The target is a SnoaL-like domain-containing protein.

Target sequence: MALGNEETTIRALATRFFDAIEVGDIDTMISSFTPDAEIWHNTDEMVVSRDQTAQILSGMVQRIKNIKYANRRLAVFPGGFVQQHVLEGNRVHDGEKVRLPCALVCRVENAKITRLDEYFDSAHVETFRKFSSQSHV

Starting antibody Fv, numbered sequentially along each chain: VH: EVKLLESGPGLVAPSESLSITCTISGFSLTEYHASWIRQPPGKGLEWLGVITANGRKKFNSLFKSRLSITRDNSKSQVFLEMDSLQTDDTAMYYCAKSDNSPTKMYWGQGTSVTVSS VL: EIVMTQSPKFMSTSIGDRVNITCKATQNVSELVTWYQQKPGQSPQALIFLASNRYTGVPARFTGSGSGTDFTLTINNVKSEDLADYFCLQTLLFLFTFGSGTKLEIK

In silico complex, binder last:
Amino acid sequence: MALGNEETTIRALATRFFDAIEVGDIDTMISSFTPDAEIWHNTDEMVVSRDQTAQILSGMVQRIKNIKYANRRLAVFPGGFVQQHVLEGNRVHDGEKVRLPCALVCRVENAKITRLDEYFDSAHVETFRKFSSQSHV
Amino acid sequence: EVKLLESGPGLVAPSESLSITCTISGFSLTEYHASWIRQPPGKGLEWLGVITANGRKKFNSLFKSRLSITRDNSKSQVFLEMDSLQTDDTAMYYCAKSDNSPTKMYWGQGTSVTVSS
Amino acid sequence: EIVMTQSPKFMSTSIGDRVNITCKATQNVSELVTWYQQKPGQSPQALIFLASNRYTGVPARFTGSGSGTDFTLTINNVKSEDLADYFCLQTLLFLFTFGSGTKLEIK
């Protein structure tokens, strides 16, 4: 694959992935991963499966409305991408605005994510975590 | 004001097909989800399926082989088709609006469907 | 496939009483449970979302609790207008399952 074609493919994958979550399309999010993909967060340093991530994100999109991955800064490299963004929304139960600056690194094979490492600012995580002990968005 | 109005055939013979139209106003089908739910007489609620704002469809696995959900966004209508009706498909059929949050679910008044020979 | 089992199926109570209605899921559904009230001849109306939050306009005597697999709707100081059927709903992965239902009668 030429570098430009791989870059275009990975950029389309990254765009589609976050756009799907913004509209609550968990099925498209699931299909963006390989079945054995690994998802990791710096806050607990645990690896969760694609299916566990789907349950977590299903919960997030029901607890937070107006979800937006704002200020996306996407850098594509051979076999993956890095994205920085601010995850924004409003808590459904009280309407309060929330924001969570994030950085993540993804490995990509055959137009699917095989590994996602996500890093949160610990000062902001508590605002999102008020809704569930099970959520580490 | 959000409104949903179901319109169906009332009476259907066994083994025939059911078609119900949900006409909506006060929201856009491209911004919100539309679900179908039914309630047999004197019994509980059964979720049938959904068409999401972006056009994806999900169905209750017990009914999936007999159901079709479609929409016409320009007419503000959502359609339920169900094949091979039997007498235990007699129910009140509802459509409902939601987004990703249950706090915004709005129900229609329902339409009664009786399956009888 | 997630099944939501409610108990009791029927309950007769007096004005002023406290009523507990339970809903049990066959697997962990987090806090993704909504409680509905359906008065005779009406469409269902939502009472509680995300297990414990009242919708706007719902009286404070209605409270919800639980997470994971076990959920409770509590009605404190029951009033005559609370005569209804009550249902829980789980929404995990947007594959909805309603509970079996509880009919509440007022003496």

All structures and binding effects described here come from computation, not experiment.

## Round 1

What do heavy H33R in CDR-H1 and light F49L in the framework do to the starting design?

Result: Predicted binding is greatly reduced, so the starting design stays. Heavy H33 has no steady contact, while light F49 rests against target V92 and H93. The variant cannot be placed reliably, leaving open whether the longer arginine or the lost ring matters.

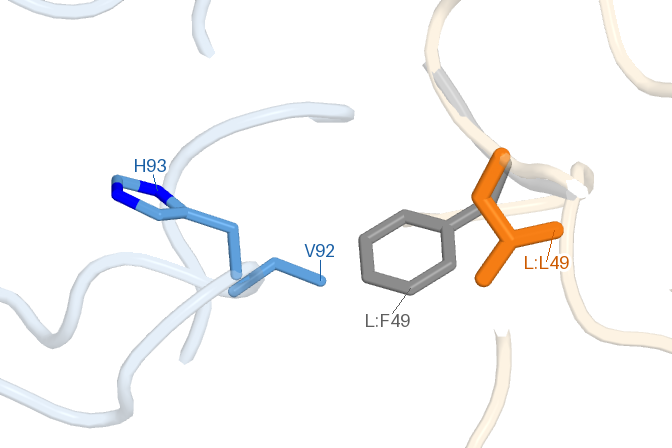
Light F49L is overlaid on the earlier pose near target V92 and H93, with the old side chain gray, the new orange and target residues blue. In every panel, a dashed line is a polar contact in that particular model; a bond that most other predictions lack is treated as absent in the text.

## Round 2

How do light L32N in CDR-L1 and light L50Y in CDR-L2 fare?

Result: They sharply reduce predicted binding and are discarded. Light L32 lies against target G59 and Q62, and light L50 against target R63. A polar amide or a bulky ring may fit poorly here, but the variant has no dependable pose to check.

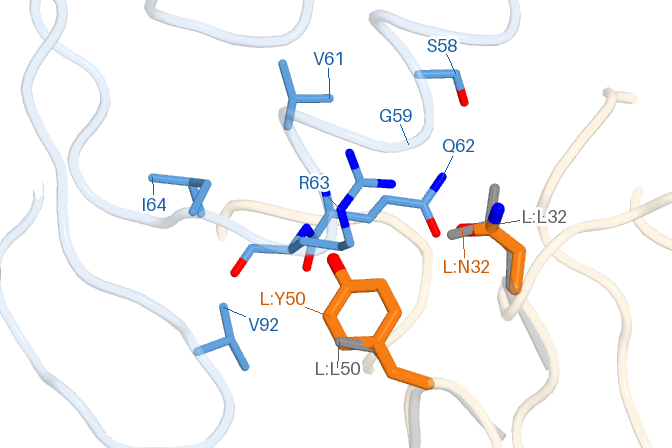
Light L32N and L50Y are overlaid on the earlier pose near target G59, Q62 and R63.

## Round 3

What follows from heavy T52L and R56H in CDR-H2, heavy N100Q in CDR-H3 and light E31D in CDR-L1?

Result: Predicted binding is improved, and all four carry forward. Heavy L52 adds packing against target D25. Heavy H56 gives up arginine's salt bridge but hydrogen-bonds to target D25 and T28. The longer heavy Q100 reaches target V61 and the I64 backbone, while heavy H33 takes over bonding to the target V23 backbone. Light D31 keeps the salt bridge to target R63. No single mutation can be credited.

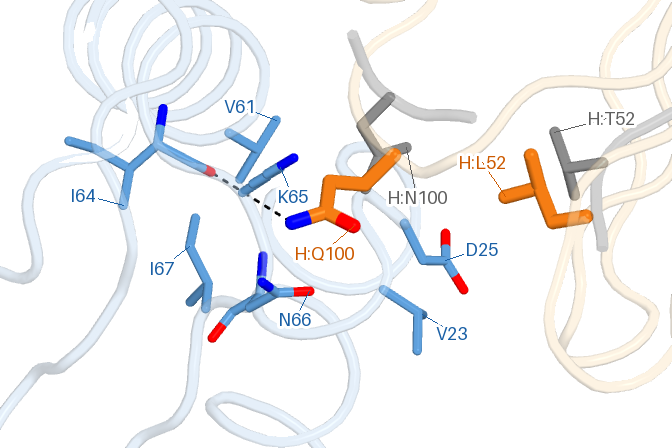
Heavy N100Q and T52L appear with target V23, D25, V61 and I64.

## Round 4

What happens with heavy K58Q in CDR-H2 and light F94V in CDR-L3?

Result: Predicted binding is greatly reduced, and neither is kept. Glutamine lacks the charge that pairs heavy K58 with target D27. Valine is much smaller than light F94, which covers target G24, V61 and Q62. Either loss could matter; no reliable pose emerges.

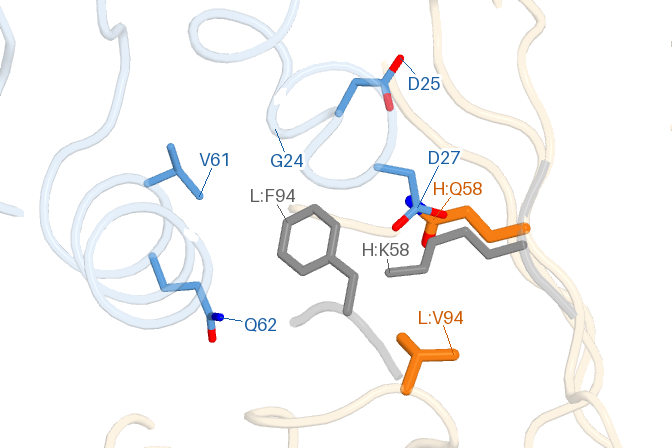
Light F94V and heavy K58Q are overlaid on the earlier pose near target D27, V61 and Q62.

## Round 5

How does the design respond to heavy H56V and, in CDR-L3, light T91S?

Result: The pair reduces predicted binding and is dropped. Light S91 preserves threonine's hydrogen bonds to target Q62. Heavy V56 touches target D25 but cannot replace histidine's bonds to target D25 and T28, making it the likelier cause.

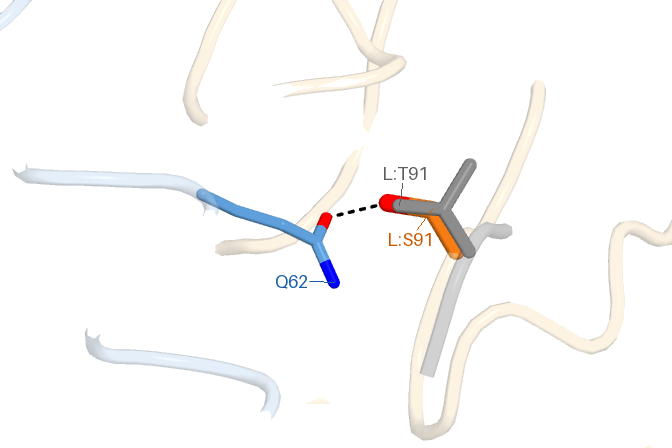
Light T91S is shown beside target Q62.

## Round 6

What is the effect of heavy L52I with light L32F?

Result: Predicted binding is reduced, so both leucines stay. Heavy I52 still meets target D25, and light F32 adds target R63 to its contacts with G59 and Q62. These contacts do not explain the decline.

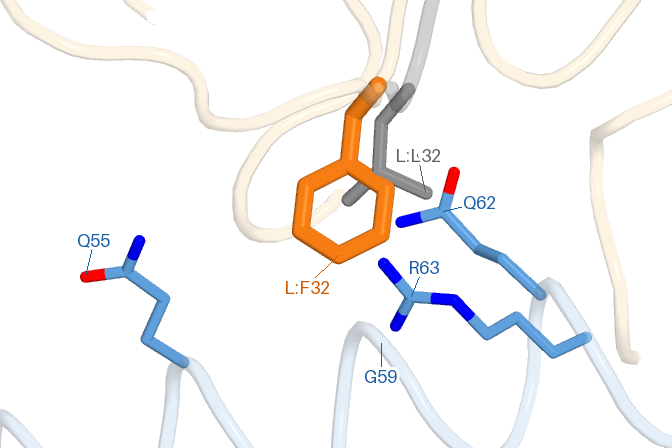
Light L32F is shown with target G59, Q62 and R63.

## Round 7

What comes of light D31Q, L32P, F49L and, in CDR-L3, L93M?

Result: This set is rejected, with predicted binding reduced. Neutral light Q31 loses the salt bridge to target R63, light P32 loses target G59, and light L49 only grazes target V92. Light M93 preserves leucine's contacts with target A54, Q55 and S58, so the other three look more suspect.

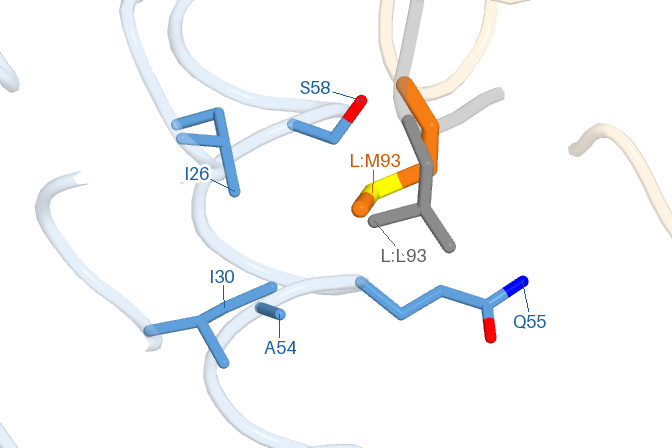
Light L93M appears with target A54, Q55 and S58.

## Round 8

How do two aromatic residues in CDR-H2, heavy L52F and N54Y, perform?

Result: Predicted binding is essentially unchanged, and the best design so far stands. Heavy F52 loses steady contact with target D25. Heavy Y54 keeps touching target V23 and swaps a hydrogen bond to target D25 for packing, which may offset losses nearby.

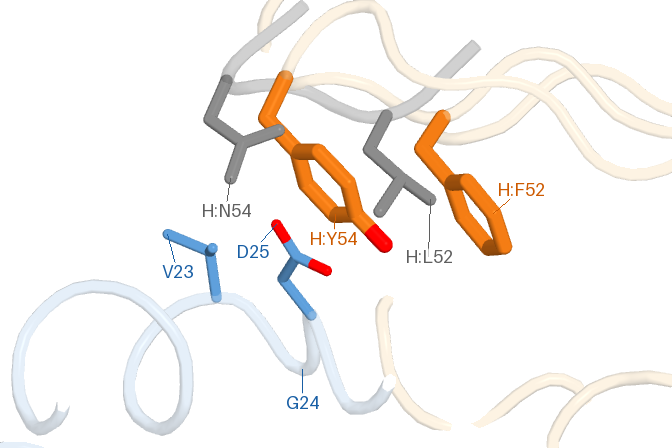
Heavy N54Y and L52F appear with target V23, G24 and D25.

## Round 9

What about heavy N54S with light D31E?

Result: Predicted binding is greatly reduced, and both are discarded. Heavy S54 still bonds to target D25 but no longer reaches target V23. Light E31 retains the target R63 salt bridge and also touches target F131. Light F94 loses target Q62. These modest shifts do not readily explain so large a drop.

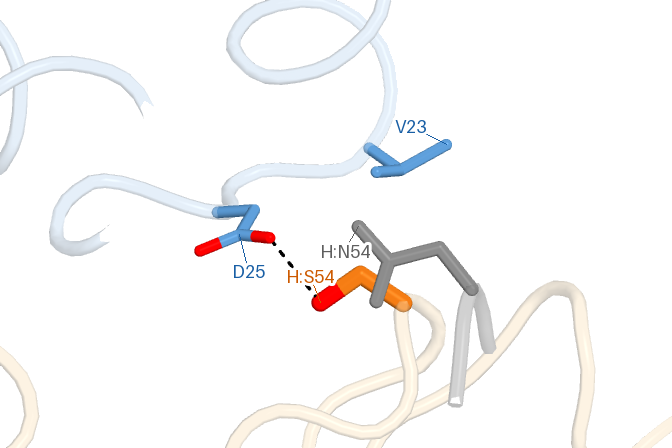
Heavy N54S is shown with target V23 and D25.

## Round 10

What do heavy Q100H and light L32N, F49L and L92S, the last in CDR-L3, achieve together?

Result: They reduce predicted binding and are not adopted. Heavy H100 keeps its bond to the target I64 backbone and adds packing against target V23, K65 and I67. Light S92 trades packing for a hydrogen bond to target Q55. Light N32 loses target G59 and light L49 loses most of the ring's contact, perhaps outweighing the gains.

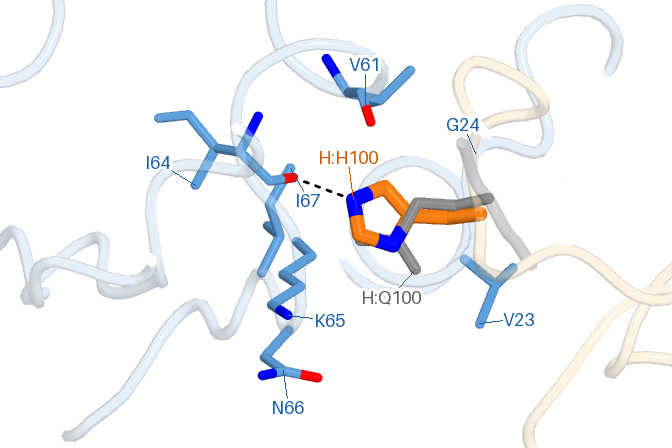
Heavy Q100H appears with target V23, V61, I64, K65 and I67.

## Round 11

How do heavy D99F in CDR-H3 and light L32V, L93S and F94M fare?

Result: Predicted binding is sharply reduced, so none is kept. Heavy D99 has no steady contact, but the light mutations shrink or reshape three nonpolar residues covering the target helix from A54 to Q62. Without a trustworthy pose, the cause remains uncertain.

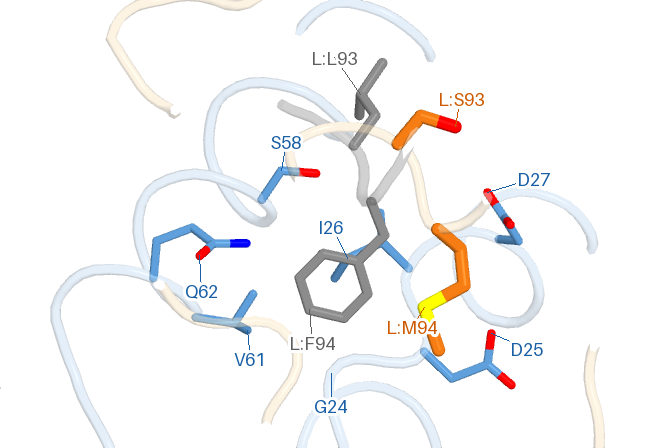
Light F94M and L93S appear with target G24, S58, V61 and Q62.

## Round 12

What follows from heavy H56L, heavy P102N in CDR-H3, and light L32T and F94S?

Result: Greatly reduced predicted binding rules these out. Heavy L56 cannot make histidine's hydrogen bonds, heavy N102 slips from proline's position against target Q62, and light T32 loses target G59. Light S94 only brushes target G24, giving up V61 and Q62. The packing around target Q62 appears to loosen on several sides.

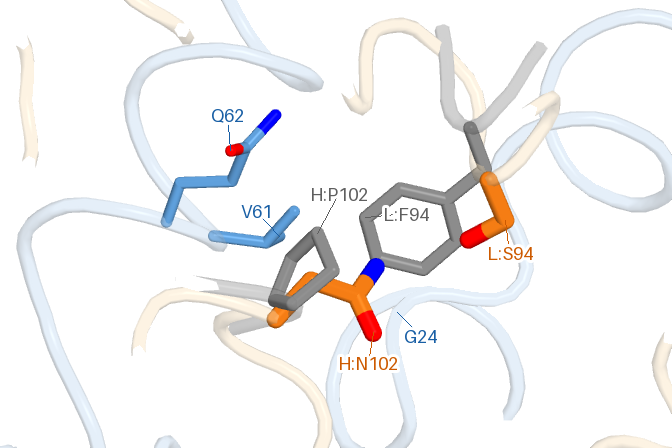
Light F94S and heavy P102N appear with target G24, V61 and Q62.

## Round 13

What happens with heavy A53L in CDR-H2, heavy Q100L, and light D31E and T91S?

Result: Predicted binding is about unchanged, and the best design so far remains. Heavy L53 newly contacts target V23. Heavy L100 also meets it, but gives up target V61 and the I64 backbone bond, so nonpolar packing may compensate. Light E31 and S91 retain their bonds to target R63 and Q62, suggesting that neither alone explains the earlier declines.

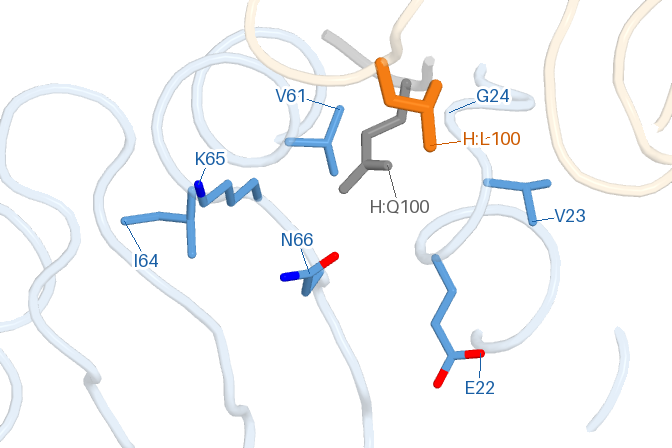
Heavy Q100L appears with target V23, V61 and I64.

## Round 14

What do heavy T103V in CDR-H3 and light L92Q do?

Result: Both carry forward, as predicted binding is improved. Heavy T103 only skims target Q62, whereas nonpolar valine settles against target V92. Light Q92 keeps leucine's packing against target Q55, and its amide allows a new hydrogen bond to target S58. Heavy H33 and Q100 also gain packing against target V23. Either mutation, or both, may be responsible.

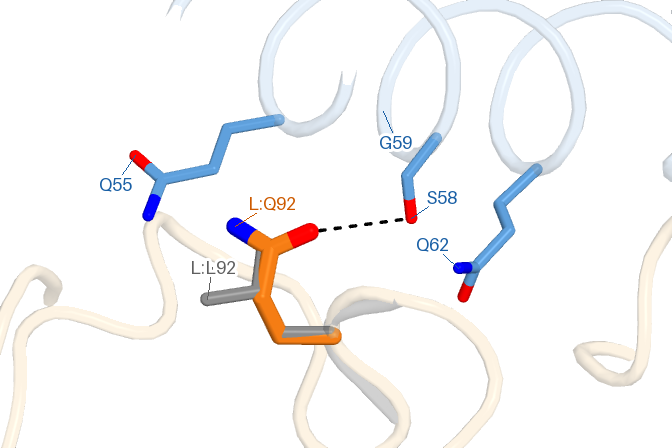
Light L92Q is shown with target Q55 and S58.

## Round 15

How do heavy P102T and V103K combine with light L93G and F94Y?

Result: Predicted binding is greatly reduced, and all are dropped. Heavy T102 and K103 exchange their predecessors' partners, meeting target V92 and Q62 respectively. Light G93 keeps its backbone bond to target S58 but has no side chain to cover A54 and Q55. Light Y94 loses target I26, V61 and Q62, possibly because its hydroxyl fits poorly there.

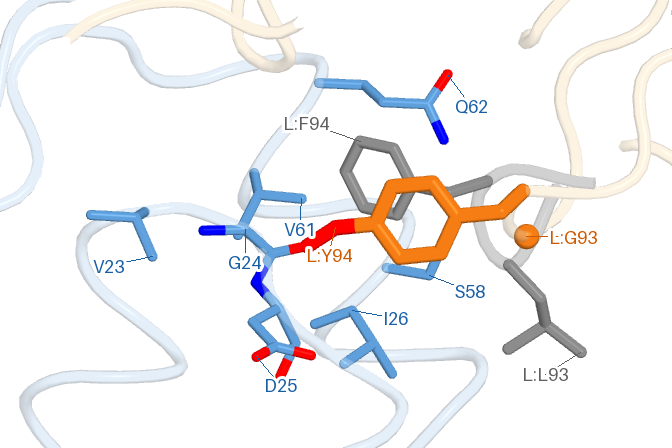
Light F94Y and L93G appear with target G24, I26, S58, V61 and Q62.

## What the predictions favor

The best design overall comes from round 14, with predicted binding improved over the start. It carries heavy T52L, R56H, N100Q and T103V, and light E31D and L92Q.

Final sequence: VH: EVKLLESGPGLVAPSESLSITCTISGFSLTEYHASWIRQPPGKGLEWLGVILANGHKKFNSLFKSRLSITRDNSKSQVFLEMDSLQTDDTAMYYCAKSDQSPVKMYWGQGTSVTVSS VL: EIVMTQSPKFMSTSIGDRVNITCKATQNVSDLVTWYQQKPGQSPQALIFLASNRYTGVPARFTGSGSGTDFTLTINNVKSEDLADYFCLQTQLFLFTFGSGTKLEIK

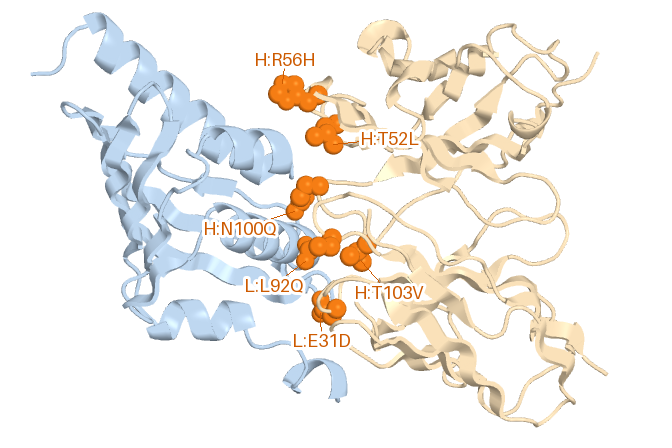
The final complex shows the target in pale blue, the binder in pale orange and the changed side chains as orange spheres.

The predictions favor close packing around target G59, V61 and Q62, supplied by light L32, light F94 and heavy P102, with light T91 hydrogen-bonding to target Q62. Nearby, light L93 covers target A54 and Q55, and light Q92 offers an amide to target S58. Target V92 suits the nonpolar light F49 and heavy V103.

Target R63 pairs with an acid at light 31, and target D27 with the positive heavy K58. Target D25 and T28 favor a hydrogen-bonding residue at heavy 56, with heavy L52 packing alongside. Heavy Q100 reaches the target backbone at V61 and I64, although this position and heavy 54 tolerate some alternatives.

The predictions argue against replacing light L32, F49 or F94, removing either salt-bridge charge, or making heavy 56 aliphatic. Every such variant has reduced predicted binding, though each also carries other mutations.